Student: The target is a DUF4649 domain-containing protein from Enterococcus: MLEIHYLKNGSKEIATVESPERFLASQYLEVPPFEDHYPVEEVFLDGKRITLRDRTISGLFNYLNTK

The starting binder is a nanobody: QVQLQESGGGLVQAGDSLRLSCAASGRTSGIKLMGWFRQAPGKEREFVAGIGRSSSSTHYADFVKGRFTISRDNVKNTVYLQMNSLKPEDTAVYYCAAFAGGIFRLTADSVDYWGQGTQVTVSS

Co-folded model of the target and the binder:
């Protein structure tokens, strides 16, 4: 379970995604649920905090896509 | 499908502490975050604190200023709010809340399940 804390137009939202694979797949949709530039405040994968070098949705995508 | 039961409210003096408890029962596997809202007379319900599935996923409203601490017992499906250095302005009905959505904000309109509420009264 991914738990993603991000800002959408300045407002904090929390998304839960079943798996990293589901998140990656969602970003290939015609209208992805998360825009690449959204700032990411925190990410948890299966309860463990992930540290991102690039704290954006695109940074999370790249992190998960190379694991 | 989910029932939330609060306990621990009461009448205390300014500067005192109280600990609120919220036990979740029913189909709790879909809950993503549990927490507390409060409603003072003449005001809307406002977010106080929340805790995700990870004990490190904690969220506090700015007015808390380190006075309150949220925690959870996963075995009991229970969330606690330790309220220290209470002030008269903390007087409110405190509601347990659970979020089960895939995407949500920490606002009342995103809450999926509410408790009955417990009164906290802080006298000067």
């Amino acid at each position: 379970m991914l738990e993603i804390h991000y800002l959408k137009n300045g407002s904090k939202e929390i998304a839960t995604v079943e798996s990293p694979e589901r998140f990656l797949a969602s970003q290939y949709l015609e209208v992805p649920p998360f825009e690449d530039h959204y700032p990411v405040e925190e990410v948890f994968l299966d309860g463990k905090r992930i540290t991102l070098r690039d704290r954006t949705i695109s940074g999370l995508f790249n992190y998960l896509n190379t694991k | 499908q989910v029932q939330l039961q609060e306990s621990g409210g009461g009448l205390v003096q300014a500067g005192d502490s109280l600990r609120l408890s919220c036990a979740a029962s029913g189909r709790t596997s879909g809950i993503k975050l549990m927490g507390w809202f409060r409603q003072a007379p003449g005001k809307e319900r406002e977010f106080v604190a929340g805790i995700g599935r990870s004990s490190s996923s904690t969220h506090y409203a700015d007015f808390v200023k380190g006075r309150f601490t949220i925690s959870r017992d996963n075995v009991k499906n229970t969330v606690y709010l330790q309220m220290n250095s209470l002030k008269p302005e903390d007087t409110a009905v405190y509601y347990c809340a659970a979020f089960a959505g895939g995407i949500f904000r920490l606002t009342a309109d995103s809450v999926d399940y509410w408790g009955q509420g417990t009164q906290v009264t802080v006298s000067s």

Where do they meet?

Tutor: Mostly on the target's strands. The binder's CDR3 loop makes backbone hydrogen bonds from Gly102 and Phe104 to target Thr16 and Ile14, while its Ile103 rests against target Glu13, Ala15 and Phe34. CDR2 covers a patch including target Met1, Glu3, His5 and Phe44, and CDR1 reaches target Thr16. Numbering is sequential along each chain, not an antibody scheme. All structures and effects here come from comparing computed models, not from measurements.

Student: In the binder, serine 56 to asparagine with isoleucine 103 to tyrosine: good idea or bad idea?

Tutor: Neither, really. Predicted binding holds steady, so the starting design remains our baseline. Tyr103 keeps target Ala15 and Phe34 but leaves Glu13, and position 56 loses its backbone hydrogen bond to target Arg49. Binder Ser55 gains contacts while Ser54 and His59 lose some, so the changes may offset one another.

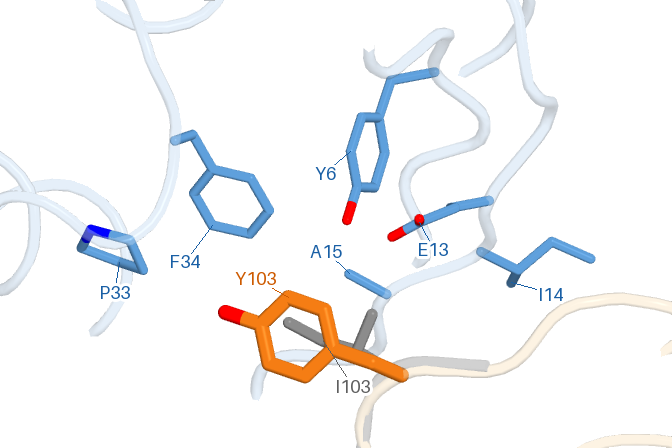
Isoleucine 103 to tyrosine near target Glu13, Ala15 and Phe34, with the old side chain gray, the new one orange and target residues blue. Here and below, any dashes link polar atoms that lie close in one sampled model; the text goes by what most predictions agree on, which may be fewer bonds.

Student: Is predicted binding lost with lysine 32 to histidine and arginine 105 to lysine?

Tutor: Yes, it declines in the model. In the baseline, Lys32 hydrogen-bonds to target Thr16, and Arg105 lies against target Glu13. The shorter replacements may not reach as well, but the mutant has no reliable placement to confirm that.

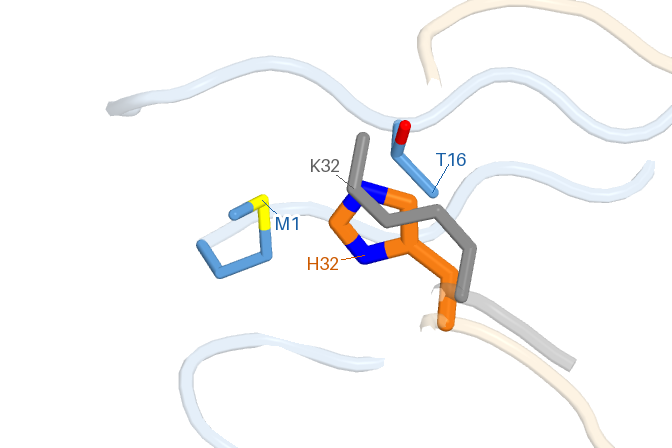
Lysine 32 to histidine, beside target Met1 and Thr16.

Student: Is the mutant with isoleucine 103 to leucine and leucine 106 to valine expected to bind more strongly?

Tutor: No, it's predicted to be much weaker. Both mutations stay hydrophobic, so shape may matter where Ile103 meets target Ala15 and Phe34, or where Leu106 meets target Ile14. The new contacts are too uncertain to say which.

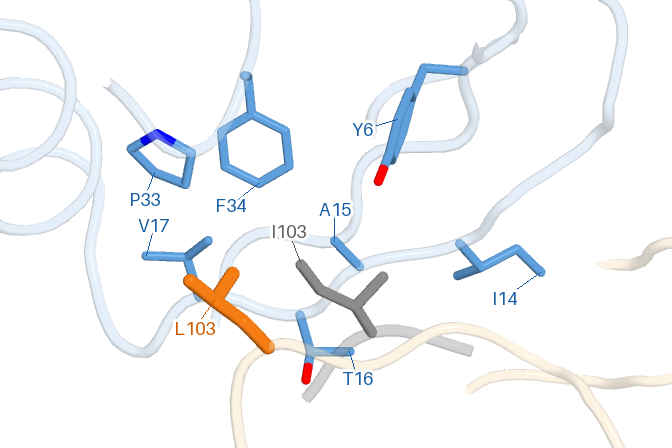
Isoleucine 103 to leucine, among target Tyr6, Ala15 and Phe34.

Student: Suppose serine 57 to glycine and histidine 59 to asparagine were present. Would the model give a poorer binder?

Tutor: Yes, a poorer one is predicted. Glycine lacks the hydroxyl that Ser57 offers target Glu3, and asparagine lacks the ring with which His59 touches target His5 and hydrogen-bonds to target Lys12. Either loss could matter, though no dependable pose emerges.

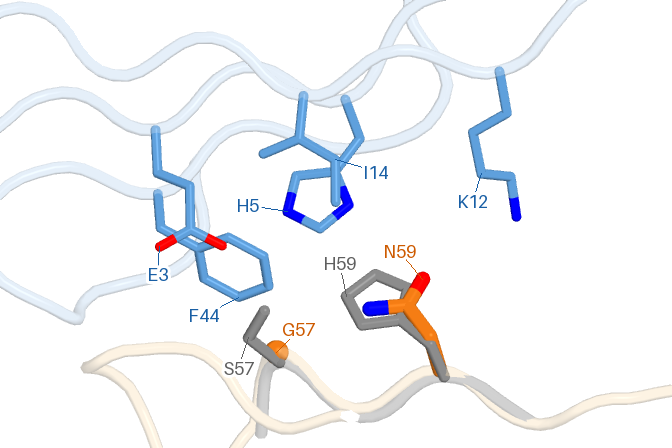
Serine 57 to glycine and histidine 59 to asparagine, with target Glu3, His5, Lys12 and Phe44.

Student: With serine 54 to proline and leucine 106 to asparagine, does the mutant retain less predicted affinity than the baseline?

Tutor: Yes, it's expected to retain less. Proline cannot donate Ser54's hydrogen bond to the backbone of target Gly47, and polar asparagine seems a poor partner for target Ile14. That is inference, since the mutant's position is unresolved.

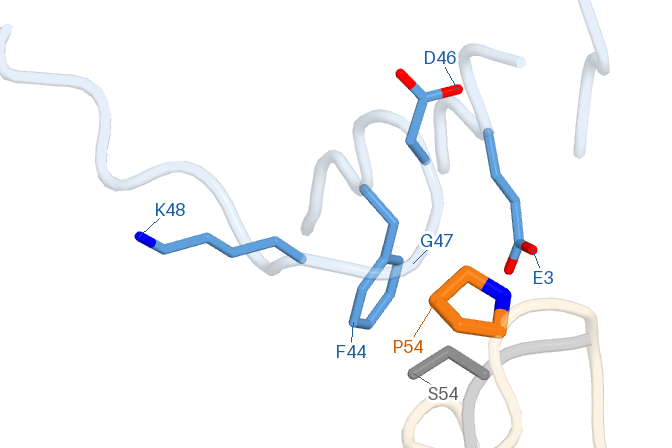
Serine 54 to proline, overlaid on the baseline pose near target Phe44 and Gly47.

Student: Give me a call on histidine 59 to glutamine with phenylalanine 104 to leucine: keep, cut, or indifferent?

Tutor: Cut; computed binding worsens sharply. Two rings disappear, one against target His5 and the other against target Ile14. Without a trustworthy model of the complex, neither mutation can be singled out.

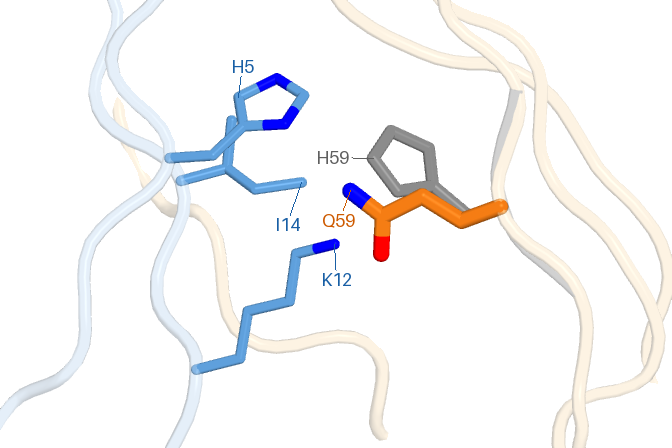
Histidine 59 to glutamine, overlaid on the baseline pose near target His5, Lys12 and Ile14.

Student: Leucine 33 to valine with serine 57 to glycine: good idea or bad idea?

Tutor: Bad idea; predicted binding drops, and the pose is uncertain. Leu33 only grazes target Ile14, whereas Ser57 engages target Glu3 and Phe44. Both mutants with Gly57 fall back, which suggests the serine matters without isolating it.

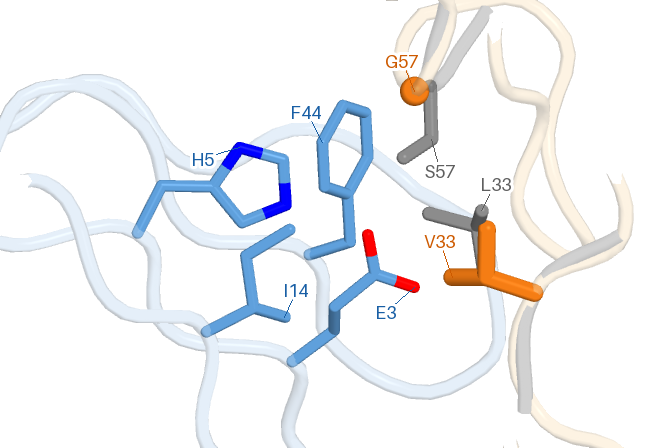
Leucine 33 to valine and serine 57 to glycine, overlaid on the baseline pose near target Glu3, Ile14 and Phe44.

Student: Is modelled binding lost with serine 57 to arginine and isoleucine 103 to leucine?

Tutor: Yes, it's predicted to decline steeply, with no settled pose. Arginine might seem to suit the negative charge of target Glu3, but it may be too bulky for Ser57's place beside target Phe44. Leu103, again part of a large loss, is also suspect.

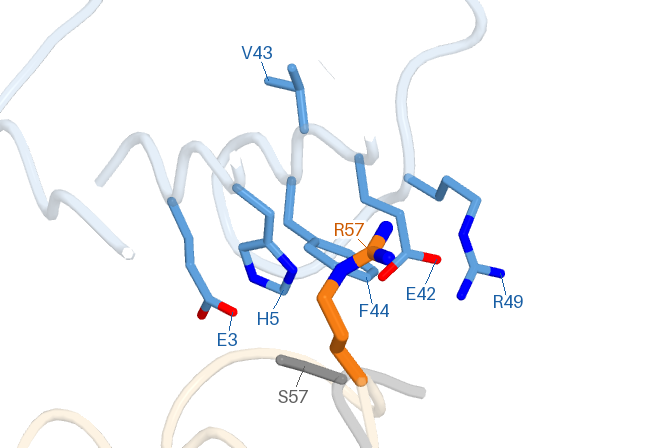
Serine 57 to arginine, overlaid on the baseline pose near target Glu3, Glu42 and Phe44.

Student: Do glycine 102 to glutamine and leucine 106 to glycine give a stronger predicted binder?

Tutor: No, a much weaker one in the model. Gly106 has no side chain to cover target Ile14, a plausible cost. Whether Gln102 preserves the backbone pairing with target Thr16 is unknown, because this mutant cannot be placed reliably.

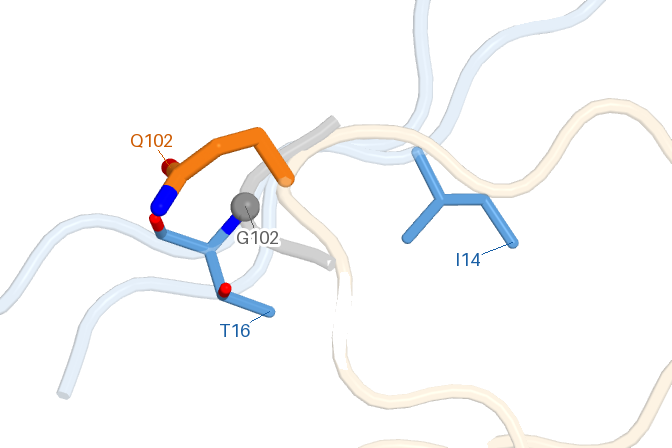
Glycine 102 to glutamine, overlaid on the baseline pose beside target Ile14 and Thr16.

Student: Suppose serine 54 to tyrosine and phenylalanine 104 to isoleucine were present. Would you expect a poorer binder?

Tutor: No, a far better one is predicted, and it becomes the baseline. Tyr54 gives up the serine's bond to target Gly47 and leans on target Met1. Ile104 keeps the backbone bond to target Ile14 but loses the packing there. Meanwhile, binder His59 reaches that Ile14, and binder Ser55 picks up target Glu3 and Phe44. Aromatic rings suit methionine, and isoleucine, branched near the backbone, favors a strand shape more than leucine does. Either could contribute.

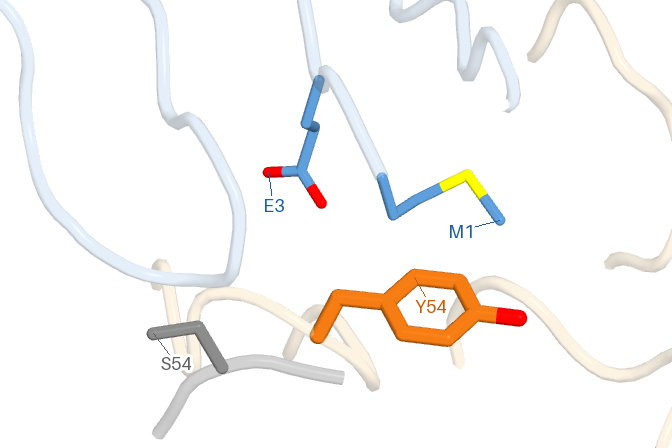
Serine 54 to tyrosine near target Met1 and Glu3, with the old binder overlaid on the new pose.

Student: With tyrosine 54 back to serine and glycine 102 to isoleucine, is less predicted affinity retained?

Tutor: Yes, the model gives less. Ser54 returns to target Gly47, and binder Ser55 lets go of target Glu3 and Phe44. Ile102 still pairs with the backbone of target Thr16, so the CDR2 rearrangement may be the cost, though isoleucine isn't cleared.

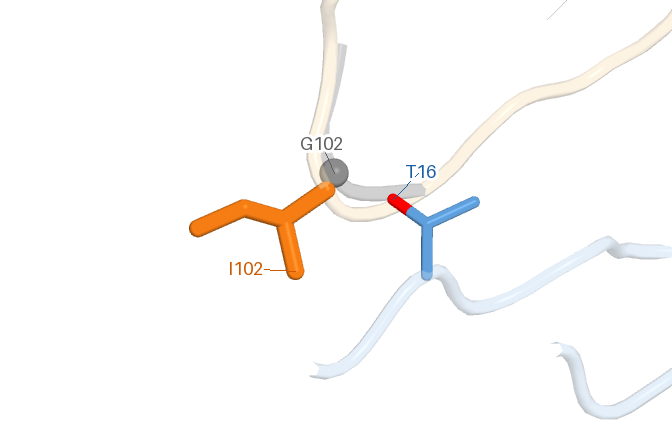
Glycine 102 to isoleucine, beside target Thr16.

Student: Your call on isoleucine 103 to tryptophan with arginine 105 to histidine: keep, cut, or indifferent?

Tutor: Cut; expected binding worsens greatly. Both baseline residues touch target Glu13. Tryptophan may be too large even where tyrosine is tolerated, and histidine largely gives up a positive charge beside that glutamate. No firm pose distinguishes these explanations.

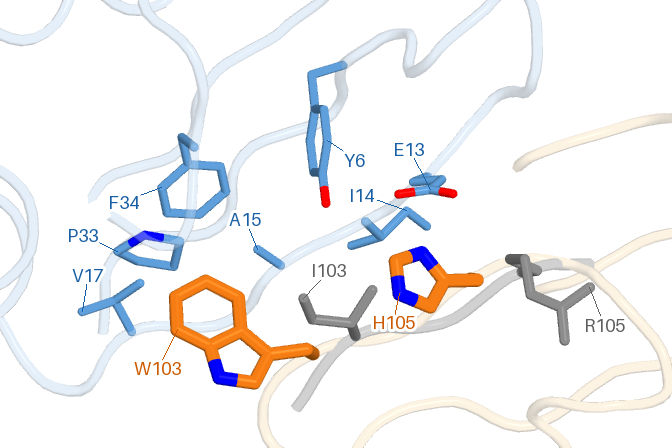
Isoleucine 103 to tryptophan and arginine 105 to histidine, near target Glu13, Ala15 and Phe34.

Student: Serine 57 to tyrosine with glycine 101 to tyrosine: good idea or bad idea?

Tutor: Bad idea; computed affinity falls. Tyr57 spreads over target His5, Ile14 and Phe44 but loses the hydrogen bond to target Glu3, while Tyr101 finds no stable partner. Binder Tyr54 leaves target Met1, and binder Gly102 loses its backbone pairing with target Thr16. The extra packing apparently doesn't repay those losses.

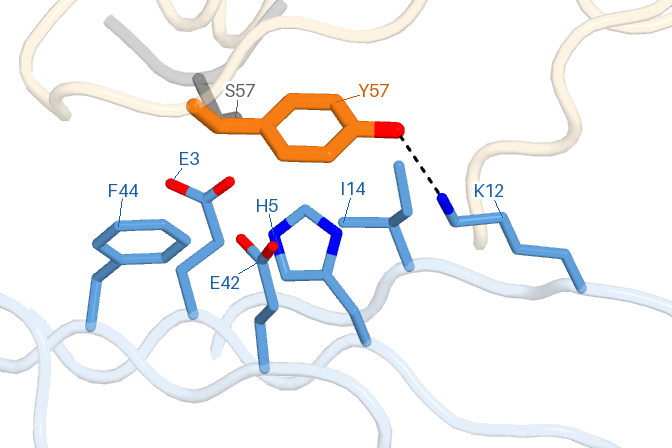
Serine 57 to tyrosine, among target Glu3, His5, Ile14 and Phe44.

Student: Is the mutant with lysine 32 to arginine and isoleucine 103 to threonine a stronger binder in the model?

Tutor: No, it's predicted to be far weaker. The contacts don't explain it: Arg32 keeps target Thr16 and adds Met1, and Thr103 still touches target Glu13. Reduced hydrophobicity at 103 is one possibility.

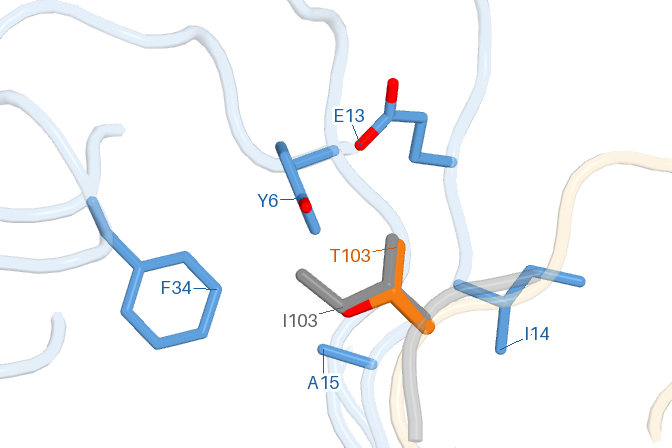
Isoleucine 103 to threonine, near target Glu13, Ala15 and Phe34.

Student: Suppose arginine 53 to tryptophan and glycine 102 to tyrosine were present. Would the prediction be a poorer binder?

Tutor: No, a better one is expected, and both mutations join the baseline. Tyr102 keeps the backbone bond to target Thr16 and adds packing against it, although binder Lys32 loses its hydrogen bond there. Position 53 has no persistent contact before or after. The new packing is the visible explanation, but Trp53 could act indirectly.

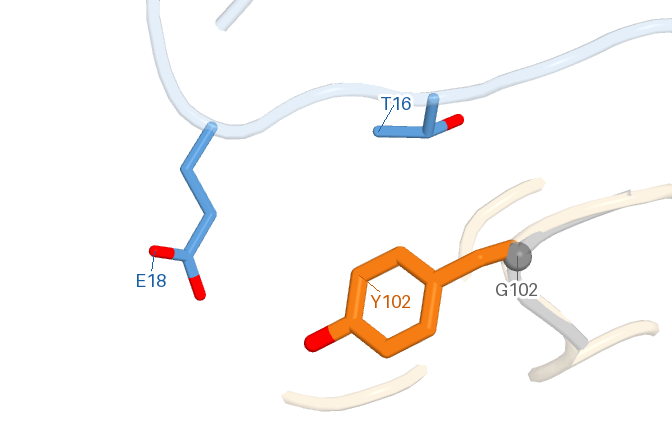
Glycine 102 to tyrosine, beside target Thr16 and Glu18.

Student: With tyrosine 102 back to glycine and isoleucine 104 back to phenylalanine, does the mutant retain less computed affinity?

Tutor: Yes, it's predicted to retain less. Phe104 regains packing with target Ile14 and hydrogen bonds to target Thr16 return, but the tyrosine's packing goes. This supports Tyr102, Ile104 or both, and shows that restored contacts need not improve a design.

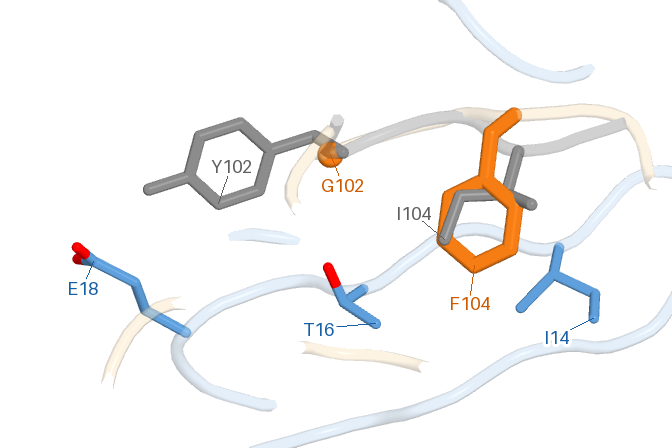
Tyrosine 102 to glycine and isoleucine 104 to phenylalanine, with target Ile14, Thr16 and Glu18.

Student: Give me a call on lysine 32 to threonine with isoleucine 103 to serine: keep, cut, or indifferent?

Tutor: Cut; predicted binding is much worse. Threonine may fall short of target Thr16, and small, polar serine probably cannot replace Ile103 against target Glu13, Ala15 and Phe34. The mutant's own arrangement is unclear.

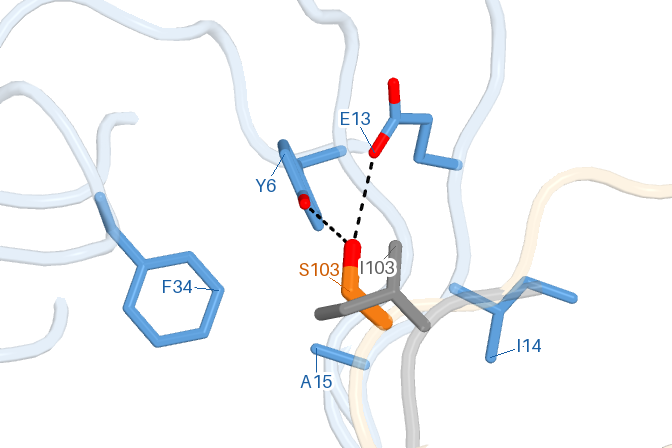
Isoleucine 103 to serine, near target Glu13, Ala15 and Phe34.

Student: Which design comes out best overall?

Tutor: The one carrying Trp53, Tyr54, Tyr102 and Ile104. It has a confidently modelled interface and is predicted to bind far better than the start: QVQLQESGGGLVQAGDSLRLSCAASGRTSGIKLMGWFRQAPGKEREFVAGIGWYSSSTHYADFVKGRFTISRDNVKNTVYLQMNSLKPEDTAVYYCAAFAGYIIRLTADSVDYWGQGTQVTVSS

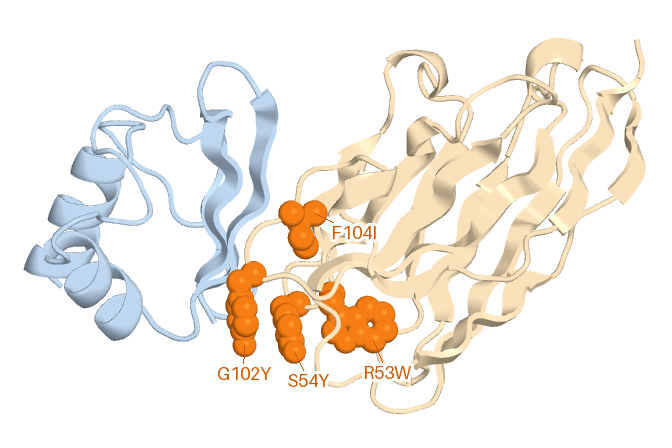
The whole final complex, with the target pale blue, the binder pale orange and side chains that differ from the start as orange spheres.

Student: So what does this target want from a binder?

Tutor: The predictions favor a CDR3 that pairs its backbone with target Ile14 and Thr16, using isoleucine at 104 and tyrosine at 102. Around that pairing, they favor hydrophobic Ile103 against target Ala15 and Phe34, Leu106 against target Ile14, and the long Arg105 and Lys32 at target Glu13 and Thr16. In CDR2, they favor aromatic Tyr54 on target Met1, small hydroxyl side chains at 55 and 57 for target Glu3, and His59 by target Lys12.

They discourage replacing Ser57 with glycine or a bulky residue, shrinking Leu106, or putting leucine, tryptophan or a small polar residue at 103. Since the mutations all come in pairs, each single-position preference remains an inference.